Biochemist: The target is uroporphyrinogen-III C-methyltransferase.

Target sequence: MSVRVRRVYEPPEPDDGVRVLVDRLWPRGLSKDAAQVDEWPKALTPSTELRRRYHAGEGSYEEFGRRYEEELAAPEAVELLDRVRELAGKGTVTLLTAAKDPEESHAAVLARLLRT

Starting nanobody sequence: EVQLVESGGGVVQPGRSLRLSCAASGFTLDDYFMHWVRQAPGKGLEWIGNIIDERLIEYNPSLKSLVTISRDDSTNTLYLQMNSLRAEDTAIYYCARSSGNTIRNVGSISGLEYWGKGTLVTVSS

Computed backbone of the complex, before any changes:
Amino acid sequence: MSVRVRRVYEPPEPDDGVRVLVDRLWPRGLSKDAAQVDEWPKALTPSTELRRRYHAGEGSYEEFGRRYEEELAAPEAVELLDRVRELAGKGTVTLLTAAKDPEESHAAVLARLLRT
Amino acid sequence: EVQLVESGGGVVQPGRSLRLSCAASGFTLDDYFMHWVRQAPGKGLEWIGNIIDERLIEYNPSLKSLVTISRDDSTNTLYLQMNSLRAEDTAIYYCARSSGNTIRNVGSISGLEYWGKGTLVTVSS
Repeated sequence: MSVRVRRVYEPPEPDDGVRVLVDRLWPRGLSKDAAQVDEWPKALTPSTELRRRYHAGEGSYEEFGRRYEEELAAPEAVELLDRVRELAGKGTVTLLTAAKDPEESHAAVLARLLRT
Repeated sequence: EVQLVESGGGVVQPGRSLRLSCAASGFTLDDYFMHWVRQAPGKGLEWIGNIIDERLIEYNPSLKSLVTISRDDSTNTLYLQMNSLRAEDTAIYYCARSSGNTIRNVGSISGLEYWGKGTLVTVSS
């Protein structure tokens, strides 16, 4: 099982395997052909409220991660996580985000959950 | 539970416009890829288009000039605007949700899991 995190604006690479967008909104200025996104499980993204609070500086990244994990416990999110785990069992999965620092983003939280 | 209810169908004269609605319940419309599909009498299913995101809307090339897909997230409702209707546009119109989150552009109806019951549009003469 291999789960990677990359910025969606970086050029696609053959080693990315299945490319999974984990942002709520489509990346600005990027065509579908250029992005080469395979999967877009929008229901796995943090709620608007949670994103807004974190970007406004409310709480730590650790608290954000905890609250996000609570959101991901919902039945629909569990189903989507299980699908992504299936894909990761067959090869590399790359989680994509527009976040400036993907390793300190919701995508990194997802990557950790997928590896358990 | 996932439910999709189409409305706005009926009898309309050729050359007129019609807007169809699809009320979604049991899920947030904005979280999923939504499609419009139609079936004319005695014909197979024809994909009309999808809305993957407000920034990513795709249409069947043969219908692109005649249709517009939009949604209202505040009411969890999907819309299909149809213009310059012709007799051949007579069909049952369905809204549908994809079974997964694959965004490959295949224009395929085989990946649609949840369907409404449809709304009949009849373009007279």

All structures and binding effects here are computed predictions, with no experimental test behind them.

With each chain numbered sequentially, what do the binder substitutions D31V and D53Y do in the first round?

Structural biologist: Predicted binding is reduced, so the start remains our baseline. In CDR1, Val31 still touches target Ala43 but loses the salt bridge to target Arg24. In CDR2, Tyr53 keeps the contact with target Trp40 and trades a bridge to target Lys42 for packing against target Trp26. Binder Asp30 also loses its bridge to that lysine. Lost charge pairing probably matters, though neither substitution is isolated.

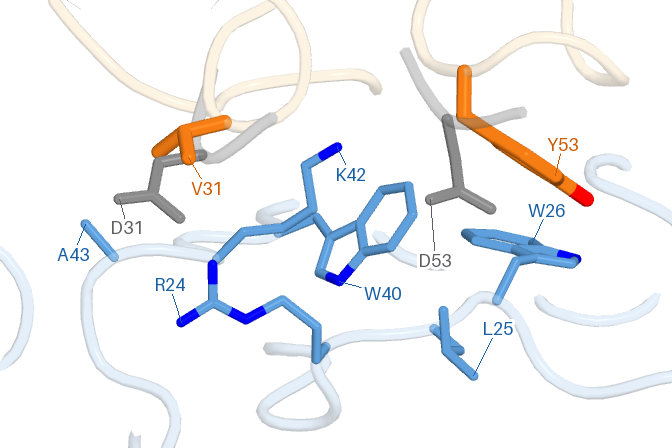
D31V and D53Y near target Arg24, Trp26, Trp40 and Lys42, with old side chains gray, new ones orange and target residues blue. Here and below, any dashes link polar atoms that lie close in one sampled model; some don't hold up in repeat predictions, and the text doesn't count them.

Biochemist: What about I52V with G100R?

Structural biologist: They give a large predicted loss. Binder Ile52, in CDR2, lies against target Trp40, while binder Gly100, in CDR3, has no consistent contact. The variant has no reliable modeled placement, so I cannot divide the blame.

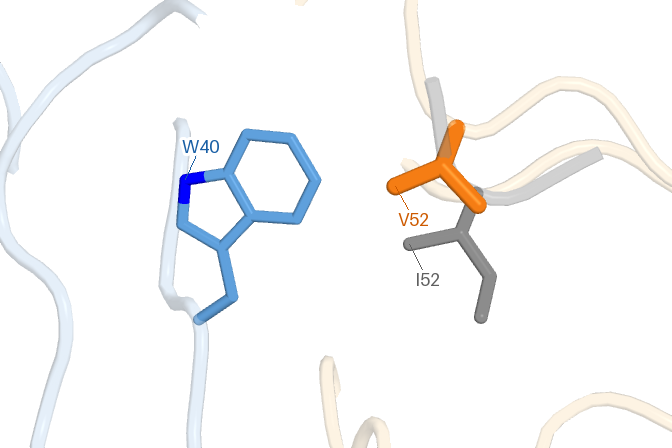
I52V beside target Trp40.

Biochemist: And L56G, in CDR2?

Structural biologist: Predicted affinity decreases sharply. The leucine rests against target Trp26 and Lys32, and with glycine the binder finds no convincing pose. Removing the side chain probably removes important packing and may loosen the loop.

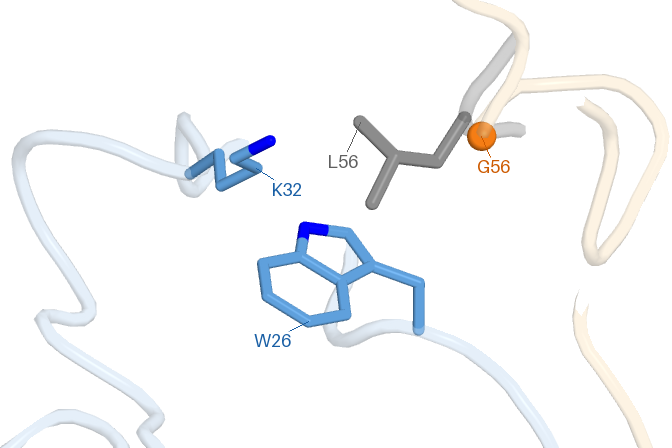
L56G, overlaid on the earlier pose, with target Trp26 and Lys32.

Biochemist: How does R55Y fare next door?

Structural biologist: Predicted binding is essentially unchanged, and arginine stays. It touches target Leu25 and Trp26 and hydrogen-bonds to the latter's backbone, but also sits near positively charged target Arg28. Tyrosine makes no lasting contact, so lost interactions and relieved repulsion may cancel.

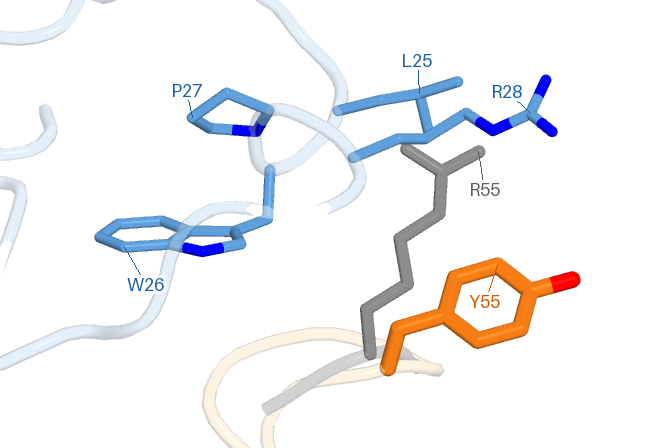
R55Y near target Leu25, Trp26 and Arg28.

Biochemist: What happens with R104W in CDR3?

Structural biologist: It is predicted to weaken binding. The arginine only grazes target Lys32 and Asp38, and the tryptophan variant cannot be placed confidently. Those faint contacts do not explain the loss.

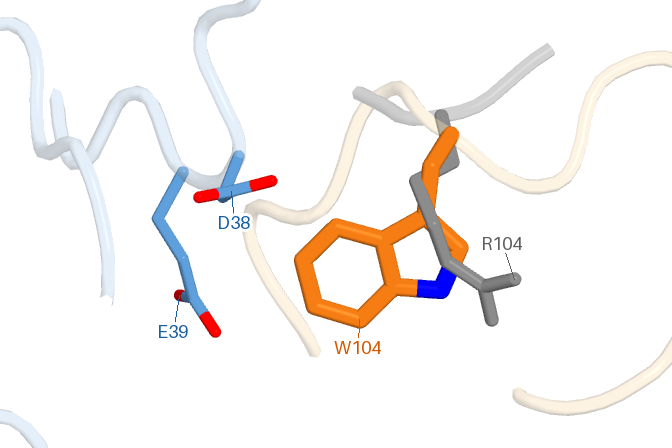
R104W near target Asp38 and Glu39.

Biochemist: What does D53I do?

Structural biologist: Predicted binding is reduced. Isoleucine packs against target Trp26 as well as Trp40, but cannot keep aspartate's salt bridge to target Lys42. Binder Arg55 also loses its hydrogen bond to the target backbone. On this baseline, extra packing apparently fails to repay those polar contacts.

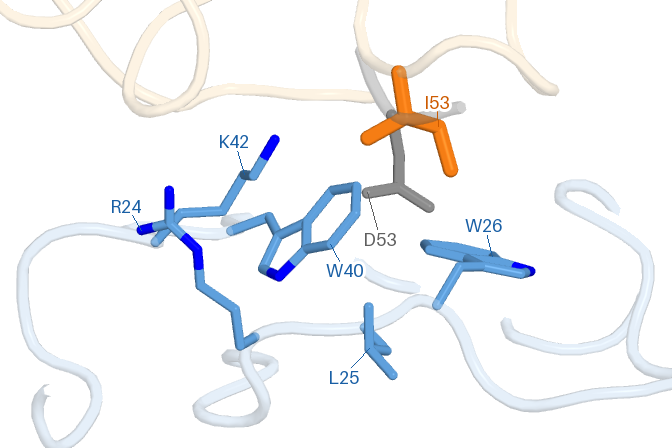
D53I among target Trp26, Trp40 and Lys42.

Biochemist: And N101G with S110D, both in CDR3?

Structural biologist: The pair brings a predicted loss. Binder Gly101 retains the backbone hydrogen bond to target Trp40, but lacks asparagine's packing against target Trp40 and Pro41. Binder position 110 has no stable contact either way. Lost packing is a plausible cause, though the added charge could contribute.

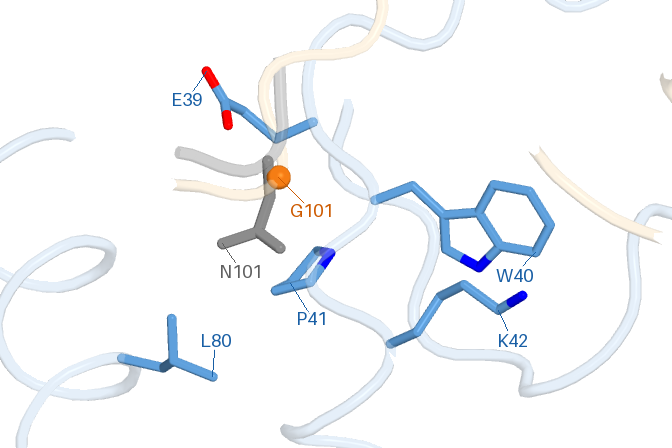
N101G beside target Trp40 and Pro41.

Biochemist: How about I103L in the same loop?

Structural biologist: Predicted binding is improved, and this becomes the baseline. Both side chains touch target Trp26 and Val37, and the backbone hydrogen bond to target Asp38 persists. Leucine packs against target Trp40 in place of Asp38. Its different branching may suit this hydrophobic patch better, despite lost backbone hydrogen bonds from binder positions 103 and 102 to target Lys32 and Glu39, respectively.

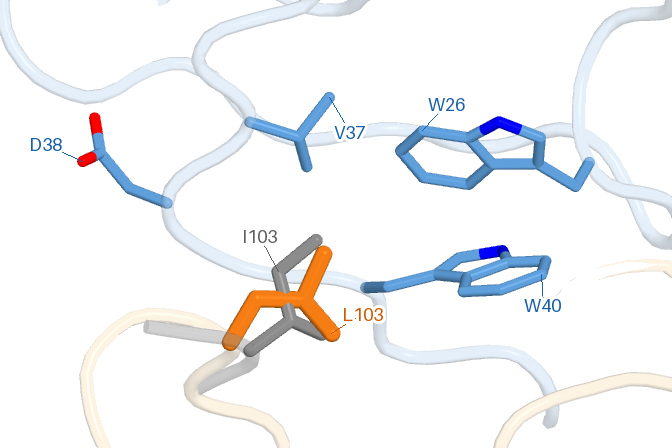
I103L among target Trp26, Val37, Asp38 and Trp40.

Biochemist: What follows from I52Y with L103R?

Structural biologist: Predicted affinity decreases greatly, and no dependable pose emerges. Both replaced residues pack against target Trp40. A bulky ring or a charge could disrupt that hydrophobic contact, but this round cannot separate them.

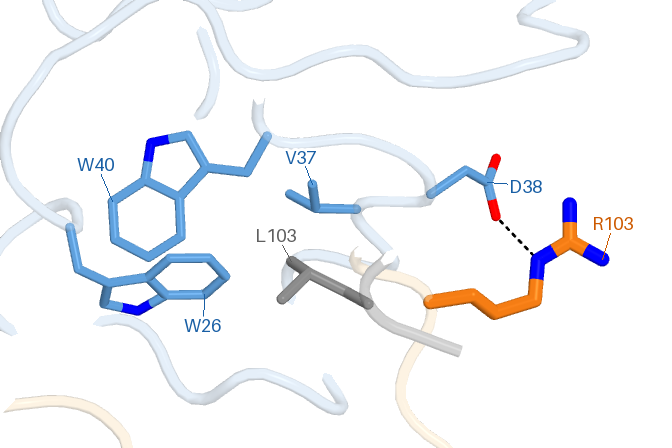
L103R with target Trp26, Val37, Asp38 and Trp40.

Biochemist: What does the CDR2 charge reversal E58R do?

Structural biologist: It leaves predicted binding about the same, so the baseline stands. Glutamate forms a salt bridge with target Lys32, whereas arginine finds no regular partner. Either that bridge contributes little, or shifts elsewhere compensate, such as binder Tyr32 packing against target Glu76.

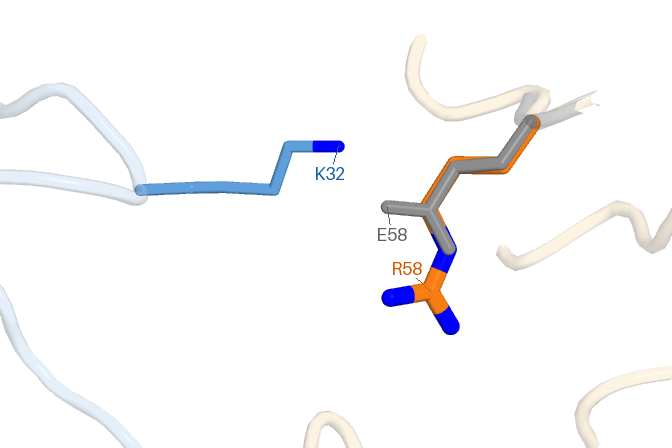
E58R near target Lys32, with the old binder overlaid on the new pose.

Biochemist: And E58D?

Structural biologist: That is a predicted gain, carried forward alongside I103L. The shorter acid keeps the bridge to target Lys32, perhaps with better geometry. Binder Tyr32 gains packing against target Glu76, while binder Asp31 comes near that same acid. Both shifts also accompany arginine, so they cannot alone explain the gain.

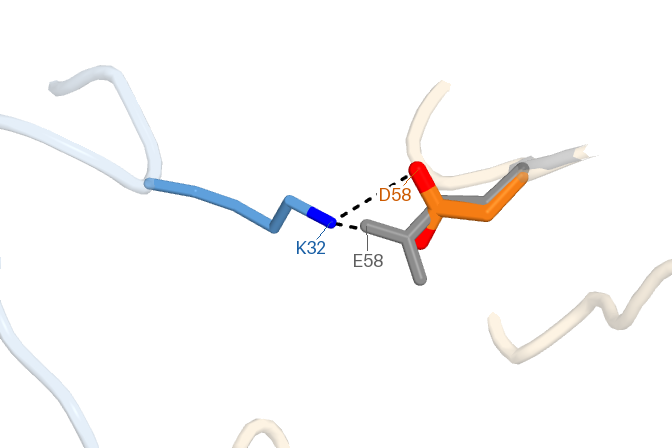
E58D beside target Lys32, with the old binder superimposed on the new pose.

Biochemist: Back in CDR1, what about D31R?

Structural biologist: It is predicted to weaken binding severely. Arginine still touches target Ala43 and adds a hydrogen bond to its backbone, but forfeits the salt bridge to target Arg24. Binder Asp30 loses its bridge to target Lys42, although binder Asp53 gains one. This basic patch seems to prefer an acid at binder position 31.

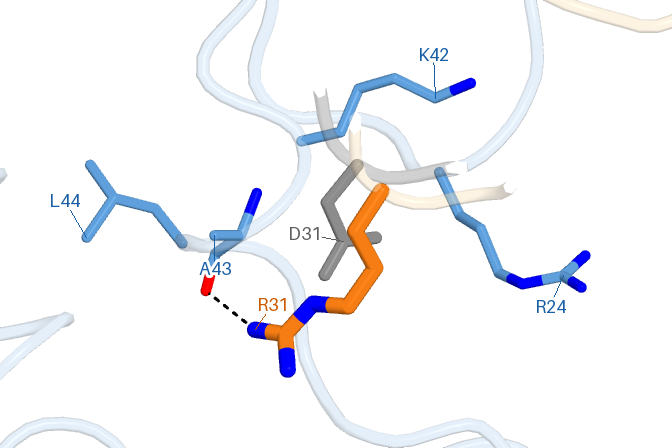
D31R near target Arg24, Lys42 and Ala43.

Biochemist: How does L56K compare with the baseline?

Structural biologist: Predicted affinity decreases. Lysine preserves leucine's contact with target Trp26 but loses the one with target Lys32. Its aliphatic stem probably supplies some packing, while its charge may be unwelcome near another lysine.

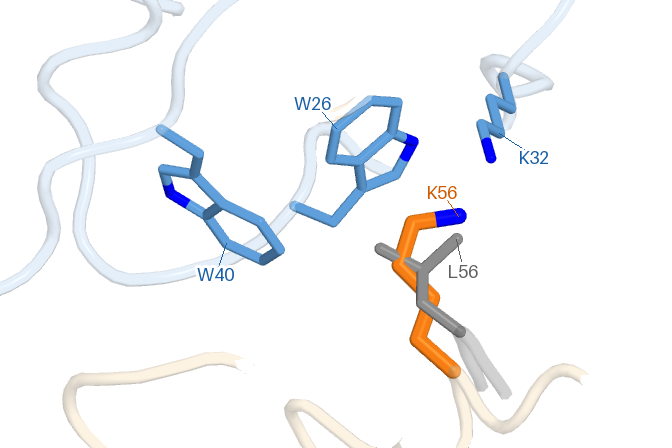
L56K with target Trp26, Lys32 and Trp40.

Biochemist: What does I52Y do alone?

Structural biologist: It causes a large predicted loss even without L103R. Isoleucine fits against target Trp40, while the tyrosine variant has no trustworthy placement. I infer that the larger ring is hard to accommodate.

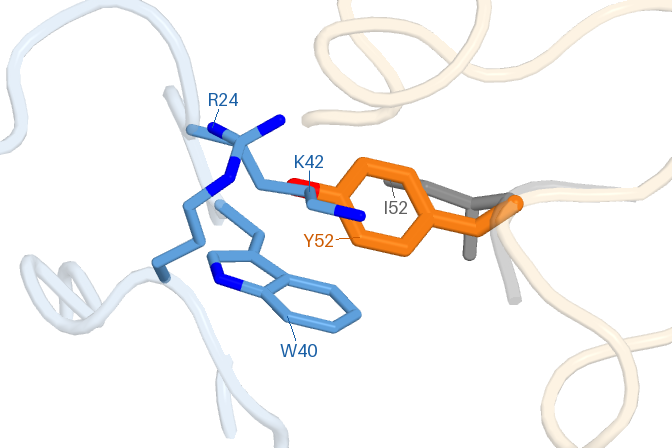
I52Y, overlaid on the earlier pose, with target Arg24, Trp40 and Lys42.

Biochemist: And Y32N in CDR1 with S99Q in CDR3?

Structural biologist: Predicted binding is reduced. Binder Asn32 loses tyrosine's packing and hydrogen bond with target Glu76. Binder Gln99 merely brushes target Arg83, to which serine hydrogen-bonds. Both changes loosen contact with helical parts of the target, and either could be responsible.

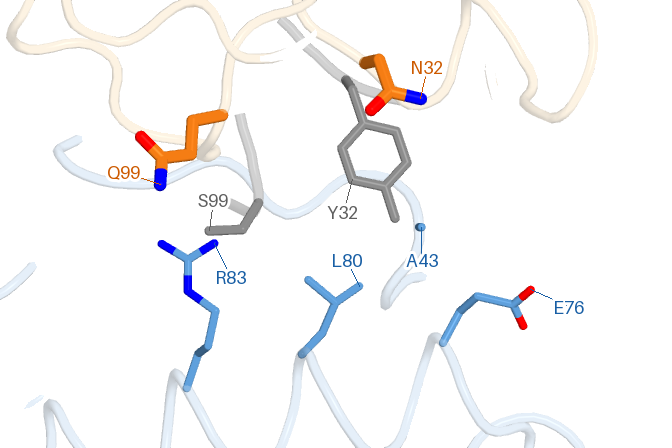
Y32N and S99Q near target Glu76, Leu80 and Arg83.

Biochemist: What about D53I together with S98P?

Structural biologist: Predicted affinity increases, and both join the baseline. Binder position 53 packs against target Trp40 before and after, and here aspartate has no bridge to target Lys42 to surrender. Binder position 98 has no persistent contact either way, though proline might stiffen CDR3. Binder Leu56 loses its contact with target Lys32. Since the baseline has changed since D53I alone, neither substitution can take sole credit.

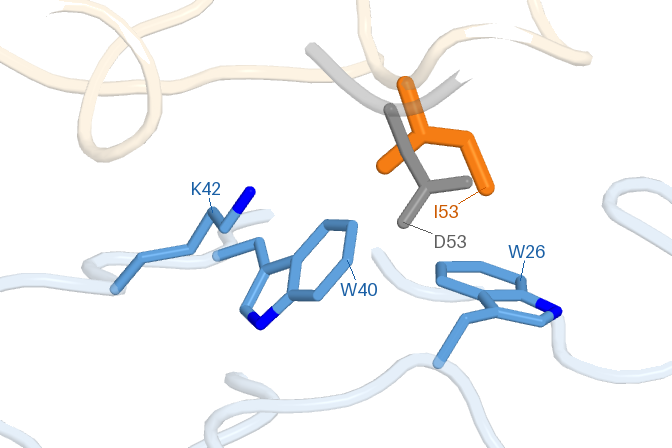
D53I beside target Trp26, Trp40 and Lys42.

Biochemist: How does R55K fare?

Structural biologist: Predicted binding is effectively unchanged, so arginine remains. It now only skims target Trp26, and lysine makes no sustained contact, leaving little to lose.

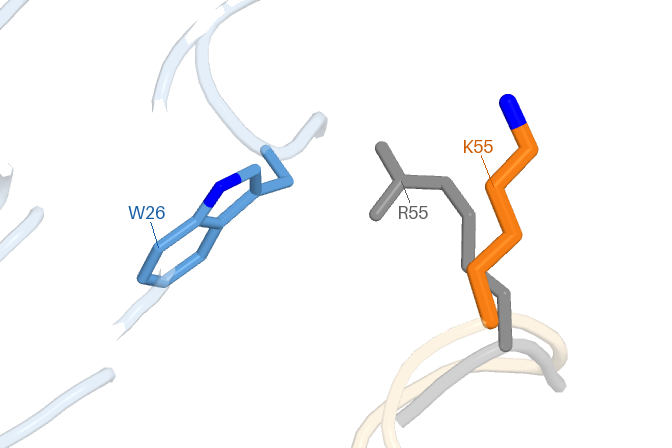
R55K near target Trp26.

Biochemist: And F33A in CDR1?

Structural biologist: Predicted binding is greatly reduced. Phenylalanine packs against target Trp40, which alanine fails to reach. Binder Asp31 and Tyr32 also lose packing against target Ala43 and Glu76, respectively. The ring may therefore help seat CDR1, and new contacts from the other loops apparently cannot compensate.

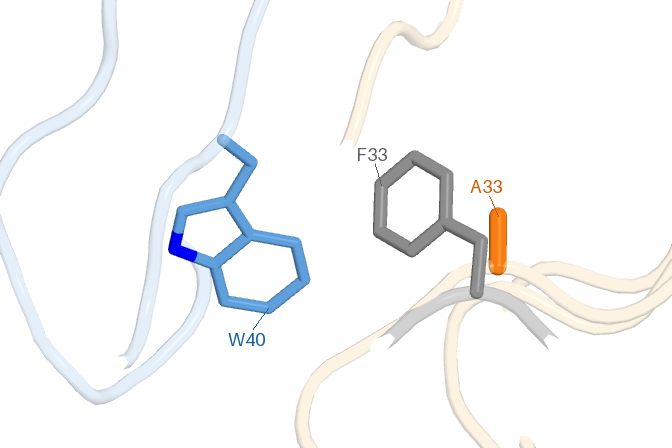
F33A beside target Trp40.

Biochemist: Which design ranks best overall?

Structural biologist: The one carrying D53I, E58D, S98P and I103L. Its predicted binding is greatly improved over the start, and its interface is modeled with confidence.

Final sequence: EVQLVESGGGVVQPGRSLRLSCAASGFTLDDYFMHWVRQAPGKGLEWIGNIIIERLIDYNPSLKSLVTISRDDSTNTLYLQMNSLRAEDTAIYYCARPSGNTLRNVGSISGLEYWGKGTLVTVSS

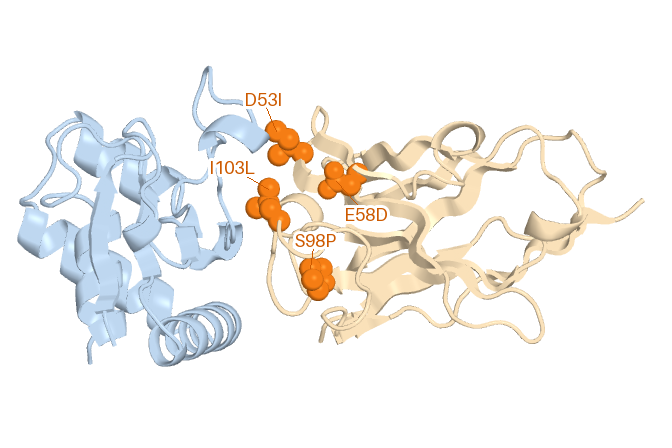
The whole final complex, with the target pale blue, the binder pale orange and side chains differing from the start as orange spheres.

Biochemist: What does this target want from a binder?

Structural biologist: The predictions favor hydrophobic packing around target Trp40, supplied by binder Phe33, Ile52 and Ile53, the last favored only on the later baseline with Pro98. Binder Leu103 covers target Trp26 and Val37, while the backbones of binder Asn101 and Leu103 pair with target Trp40 and Asp38.

Around that core, they favor binder acids facing target bases: Asp30 and Asp31 toward the target's Arg24 and Lys42 patch, and the short Asp58 toward target Lys32. Binder Tyr32 and Ser99 add hydrogen bonds to target Glu76 and Arg83, and binder Arg104 pairs with target Glu39.

On the binder, position 55 tolerates both alternatives tried. The predictions argue against removing the ring at 33, putting tyrosine at 52 or tryptophan at 104, reversing the charge at 31, and replacing Leu56 with glycine or lysine.